The starting design is a 64-residue minibinder that rests two helices and its opening loop against its target, a YCII-related domain-containing protein from Actinomycetes. Nothing here has been assayed: the structures and all effects on binding are a model's predictions.

Target: MPRRSPWRRAPARPHTSETTEREASMKYLLLITANPAINAHFAALSDEERQREFQLYWDIESDLEASGELVDSKAVDGDTQFVVTRGTDGPTVTEAPAGDAEVVTGYYLVDVVDQARAAEIAARFPEAAVDGGGIRLTRVWTQDDFDAAMS

Starting binder: RRSFLDFPYGSFGSPQALLQLIRYYLGPPSYNEEKQKKYIEIGVEIQKNADSLEEIIEYLKSLA

Predicted complex (target, then binder):
């Protein structure tokens, strides 16, 4: 019988590996997005409010650098994005819909102790405070996560 | 032309994009409070005055 259901699994093990004082790491992707509510918020800011929200971005990045939690971050082109589908003769490339669609304008990849910490970081961004706004937060699988699941 | 953030030069003027440009040309502030204040002042100056990415880059290069 070549197939078994289920396949054999390794016993679980504690989530305490060879890591130092900084416990097991979890990676999260924070997506900075724009939508009509977020756009309206930024359009309504005074100069002083814009400066304060710019300061907040600097403070978040500086704090994450100091703590070692910042893995990578990039702003992306939020004005020109595409959807690619399979066409008959190769890819079909279409500009992403404008208007009500949520658009990614950047990302942060963070290395944190748990989801609660990732959520604390996400909540600091101005977009998180906008009614109808938010930061998209999603787990990024790591080899340590796979190893932990196998133990 | 439409910016998803209401900045004068489109998505290049988002807080994250401007921060990225400043760090690239002037280097990271490296927990230096004076440098952080200076970079914020530079960012504000850009937001108020620049009309294009080319102007932003030329300004940053002049400060580097």

The binder's first helix lies across target Phe54, Tyr57 and Trp58 and reaches a strand at Lys74 and Ala75. Its second helix meets target Gln51, Gln55 and Trp58, while its opening loop runs past target Phe42 and Asp79.

The first mutant, L18N+Y39F, changes a leucine resting on target Phe54 and a tyrosine on target Trp58. It leaves the predicted hold looser than that of the start, which remains the running best. No reliable pose emerges, though polar asparagine may be a poor partner for the phenyl ring.

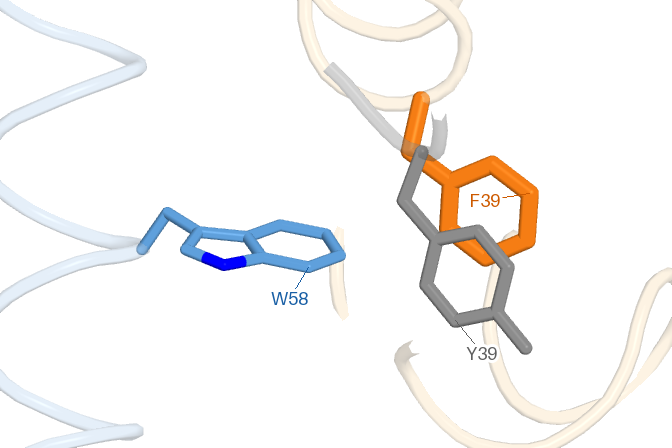
Y39F beside target Trp58, with the old side chain gray, the new one orange and the target blue. Only one of the repeated predictions is pictured each time, with dashes for its possible hydrogen bonds; some don't hold up in repeat predictions, and the text doesn't count them.

In L19Y+Q20D, the original leucine touches target Phe54, Tyr57 and Trp58, and the glutamine meets target Lys74 and Ala75. The pair tends to worsen modelled binding and is dropped. The pose is too uncertain for contacts to explain why.

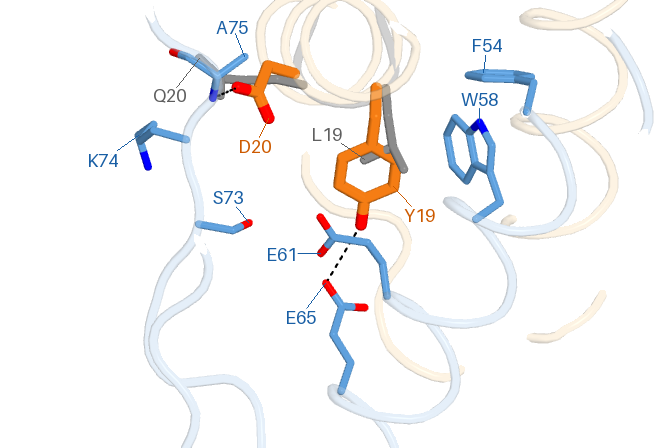
L19Y+Q20D among target Phe54, Trp58, Lys74 and Ala75.

L18I+Y31K revisits the leucine on target Phe54 and replaces a loop tyrosine that grazes target Ser62, Glu65 and Ala66. Introducing them raises predicted affinity greatly, making this the running best. Binder Ile18 stays on Phe54, Lys31 finds no lasting partner, and binder Pro15 and Lys48 gain target Phe42 and Arg50, respectively. Isoleucine may seat the helix better, but either substitution could be responsible.

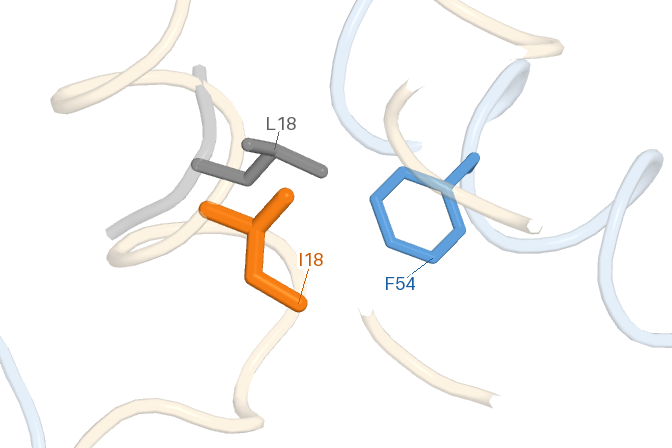
L18I beside target Phe54.

F7L+Q20I alters a loop phenylalanine with no steady contact and the glutamine that hydrogen-bonds to the backbone of target Ala75. With both present, computed binding appears unaffected, and neither is kept. Binder Leu7 brushes target Asn39, while Ile20 leans on target Lys74 and Ala75, perhaps offsetting the lost bond with packing.

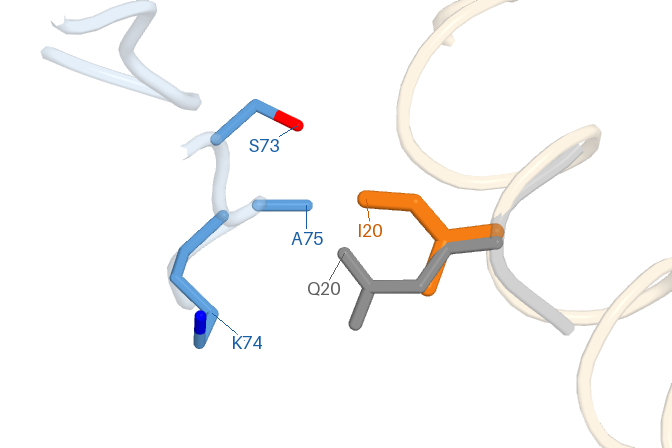
Q20I beside target Ser73, Lys74 and Ala75.

S14R+Q20E changes that same glutamine and a loop serine with no regular partner. The predicted hold is tighter, so both carry forward. Binder Arg14 forms a salt bridge with target Glu127, bonds to the backbone of target Thr33 and lies against Phe42. Binder Glu20 keeps the Ala75 bond and adds packing. Arginine's reach and charge plausibly help, although its effect is not isolated.

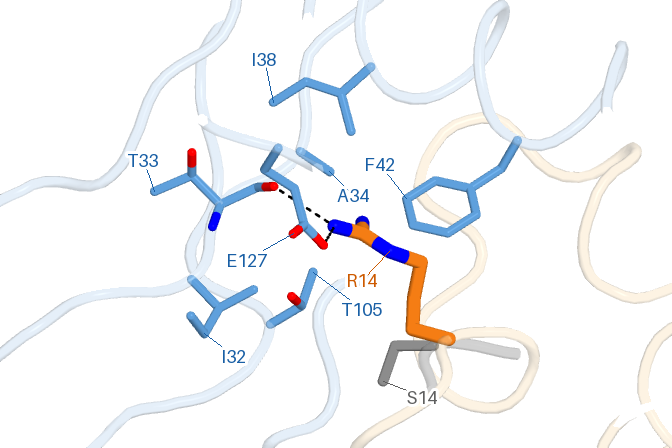
S14R among target Thr33, Phe42 and Glu127.

Y9N+R14E+Q36R replaces that arginine, a glutamine on target Trp58, and a tyrosine that touches target Val103 and bonds to the backbone of Ala98 and Gly99. The trio tends to worsen predicted binding sharply and is discarded. Binder Asn9 disengages and Glu14 turns to target Thr105, while binder Arg36 pairs with target Asp59. The lost loop contacts probably outweigh that new salt bridge.

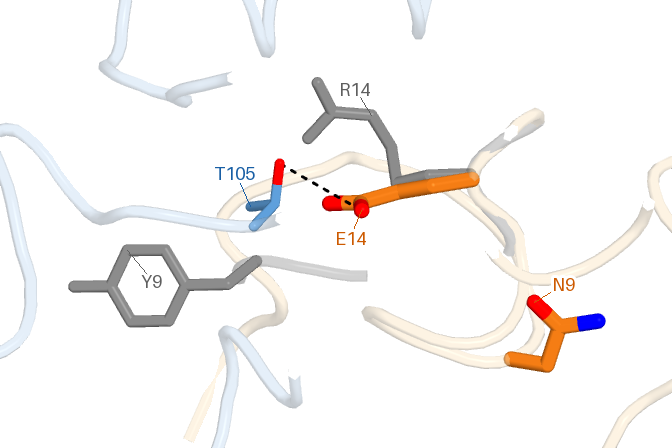
Y9N+R14E near target Thr105, with the old binder laid onto the new pose.

P15F+P29L+Q47N changes a proline set among target Phe42, Phe54 and Tyr57, another on target Trp58, and a glutamine that bonds to target Arg50 and touches Phe54. Introducing them lowers modelled affinity steeply, so the running best stands. Both proline replacements touch more of the target, but the binder shifts and its Arg14 loses the bond to target Thr33. Binder Asn47 keeps only the Arg50 bond. Added bulk may be displacing the loop.

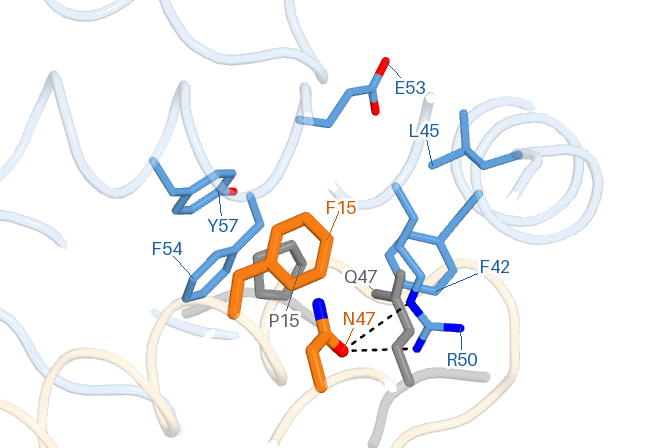
P15F+Q47N among target Phe42, Arg50, Phe54 and Tyr57.

Y9I+V44D swaps the tyrosine bonded to target Ala98 and Gly99 and a valine against target Arg50, Gln51 and Phe54. In their presence, predicted binding appears greatly diminished, and neither stays. In a shifted pose, binder Ile9 only skims target Asp79, and binder Asp44 pairs with Arg50 but leaves Phe54. A salt bridge may not repay the lost packing and backbone bonds.

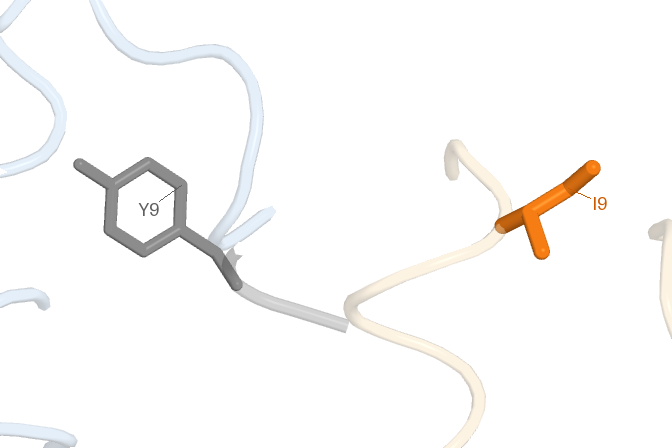
Y9I, with the old binder laid onto the new pose.

P15W+Q16I replaces the proline among the target's aromatic rings and a glutamine that touches target Tyr57, Ala75 and Tyr108 while bonding to the backbone of Lys74 and Tyr107. The computed hold is far looser, and the mutant is set aside. There is no dependable pose, but tryptophan may be too large, and isoleucine's side chain cannot hydrogen-bond.

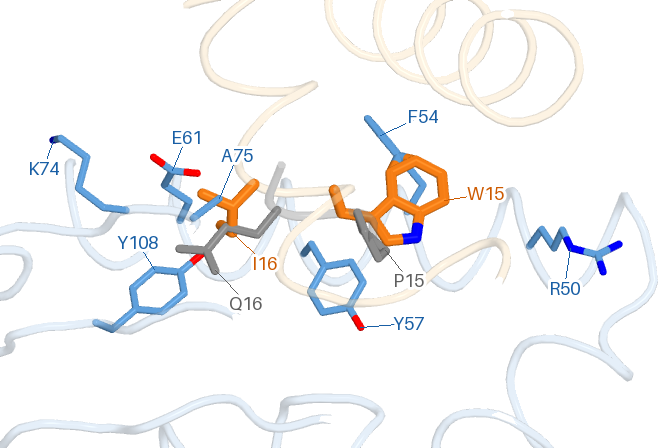
P15W+Q16I among target Phe54, Tyr57, Lys74 and Tyr108.

Consider R14T+Q16K, which changes the same glutamine and the arginine paired with target Glu127. It tends to worsen predicted binding severely and is rejected. The pose moves, with binder Thr14 on target Thr105 and Lys16 engaging target Glu61 and Ser73. Both positions lose their bonds to the target backbone, a likely cost.

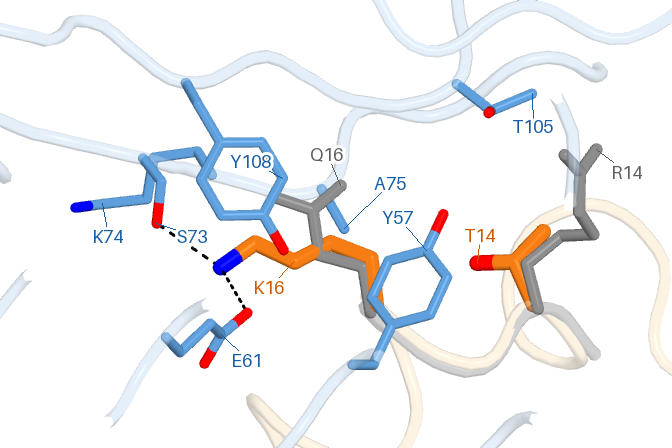
R14T+Q16K among target Glu61, Ser73, Thr105 and Tyr108.

S11A+G43I+Q47N alters a serine bonded to target Asp77, Gly78 and Asp79, a glycine just reaching target Phe54, and the glutamine on target Arg50. Introducing them lowers expected affinity greatly, and none is retained. Binder Ile43 meets Phe54, but the pose shifts, the other two positions lose their hydrogen bonds, and binder Ile40 leaves target Phe54 and Trp58. Crowding and lost anchoring could both contribute.

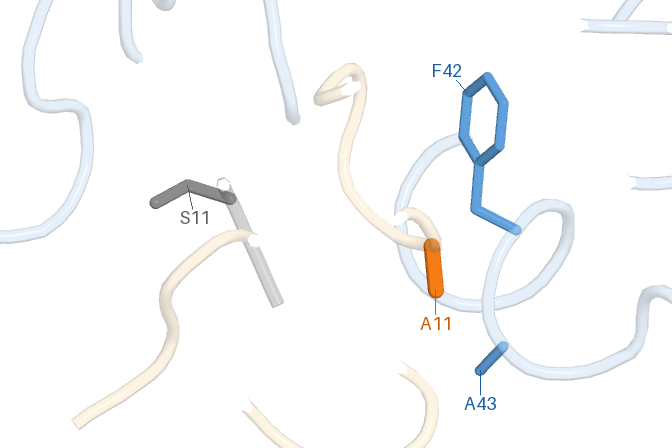
S11A near target Phe42 and Ala43, with the old binder laid onto the new pose.

R14S+R23K replaces the arginines paired with target Glu127 and Glu61, respectively. Modelled binding appears diminished, leaving the running best in place. Binder Lys23 preserves its salt bridge, whereas Ser14 merely grazes target Ala75, which suggests that position 14 is the costlier change.

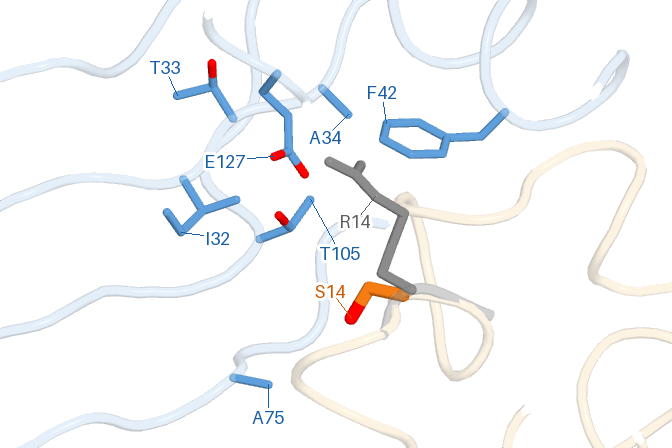
R14S among target Thr33, Phe42, Ala75 and Glu127.

E20M+Q47A exchanges the side chains that hydrogen-bond to target Ala75 and Arg50. It leaves the predicted hold much looser and is not adopted. Binder Met20 still rests on the strand and Ala47 on target Phe54, but both bonds vanish, and binder Val44 and Lys48 lose their packing against Arg50. Since the earlier mutant with Ile20 was tolerated, losing Gln47 seems the likelier cause.

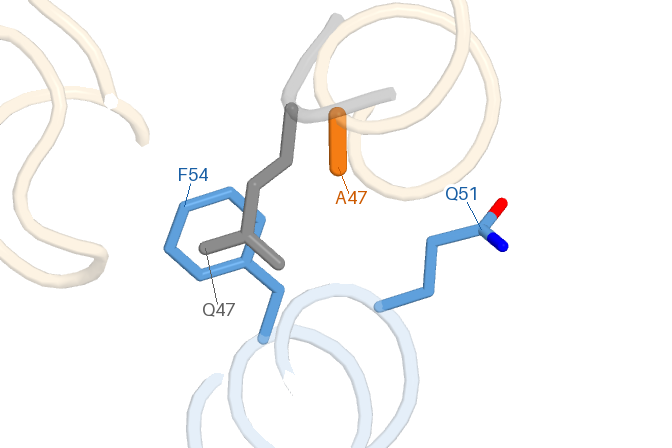
Q47A near target Gln51 and Phe54, with the old binder laid onto the new pose.

P15I+L19I+G43Q changes the proline and leucine covering the target's aromatic patch, plus the glycine near target Phe54. The combination tends to worsen computed binding markedly and is dropped. Binder Ile15 adds target Glu53 and Gln43 reaches target Phe54 and Trp58, but binder Ile19 loses Phe54. The pose shifts and binder Arg14 loses its partners, perhaps because the reshaped surface no longer nests as closely.

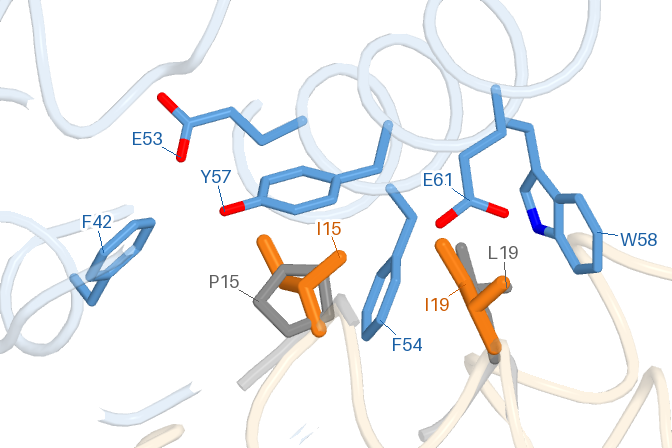
P15I+L19I among target Phe42, Phe54, Tyr57 and Trp58.

P29A+N32D+G43A alters that glycine again, the proline on target Trp58, and an asparagine without steady contact. Introducing them raises predicted affinity, giving a new running best. Binder Ala29 keeps Trp58, Asp32 remains free, and binder Ala43 settles against target Phe54. A methyl group may fill a gap too small for isoleucine or glutamine, though the credit cannot be divided among the substitutions.

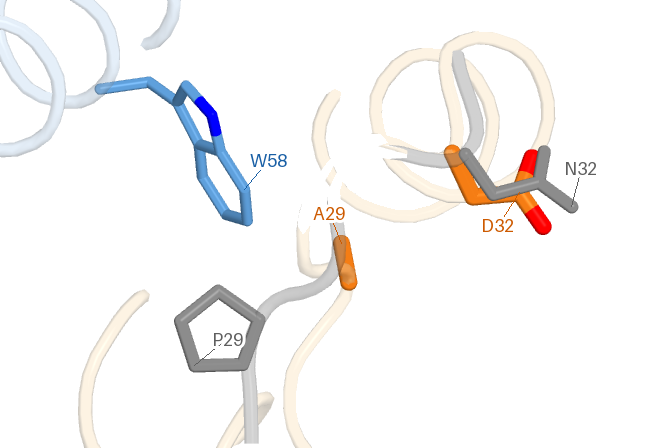
P29A+N32D near target Trp58.

Q36H+Q47M replaces one glutamine on target Trp58 and another that bonds to target Arg50 and touches Phe54. With these present, predicted binding appears much diminished, so neither is kept. Binder His36 stays on Trp58, while Met47 touches Arg50 without bonding, and binder Arg14 loses target Thr33 and Glu127. The missing polar contacts probably matter.

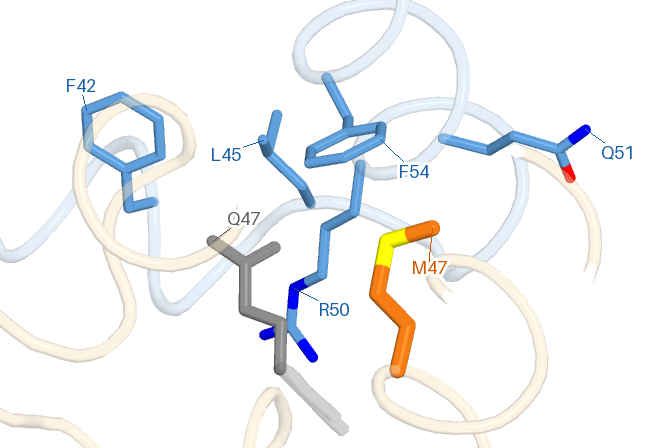
Q47M among target Arg50, Gln51 and Phe54.

The best design overall carries S14R+L18I+Q20E+P29A+Y31K+N32D+G43A. It is predicted to bind far better than the start, with a confidently modelled interface.

Final binder: RRSFLDFPYGSFGRPQAILELIRYYLGPASKDEEKQKKYIEIAVEIQKNADSLEEIIEYLKSLA

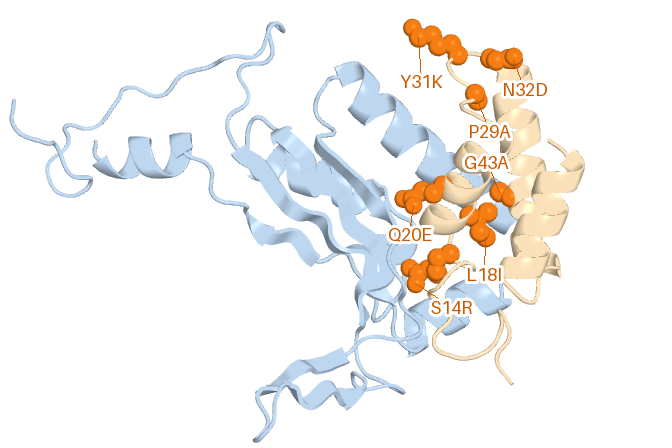
The final complex, with the target pale blue, the binder pale orange and side chains that differ from the start as orange spheres.

For this target, the predictions favor a close, mostly nonpolar cover over Phe54, Tyr57 and Trp58, supplied by binder Pro15, Ile18, Leu19, Tyr39, Ile40 and Val44, with small alanines at 29 and 43. Around it they favor polar side chains of suitable reach: binder Gln16 and Glu20 bonding to the target's strand backbone, Ser11 to target Asp79, and Gln47 to target Arg50. Positive charges complete the interface, with binder Arg14 facing target Glu127 and Arg23 facing target Glu61.

The modelled results argue against bulk at binder positions 15 and 43, polar replacements at 18 and 44, and giving up Tyr9, Arg14, Gln16 or Gln47. These lessons are inferred from combined substitutions, but one pattern recurs: mutants that gain contacts while shifting the pose and breaking existing hydrogen bonds are predicted to bind much worse.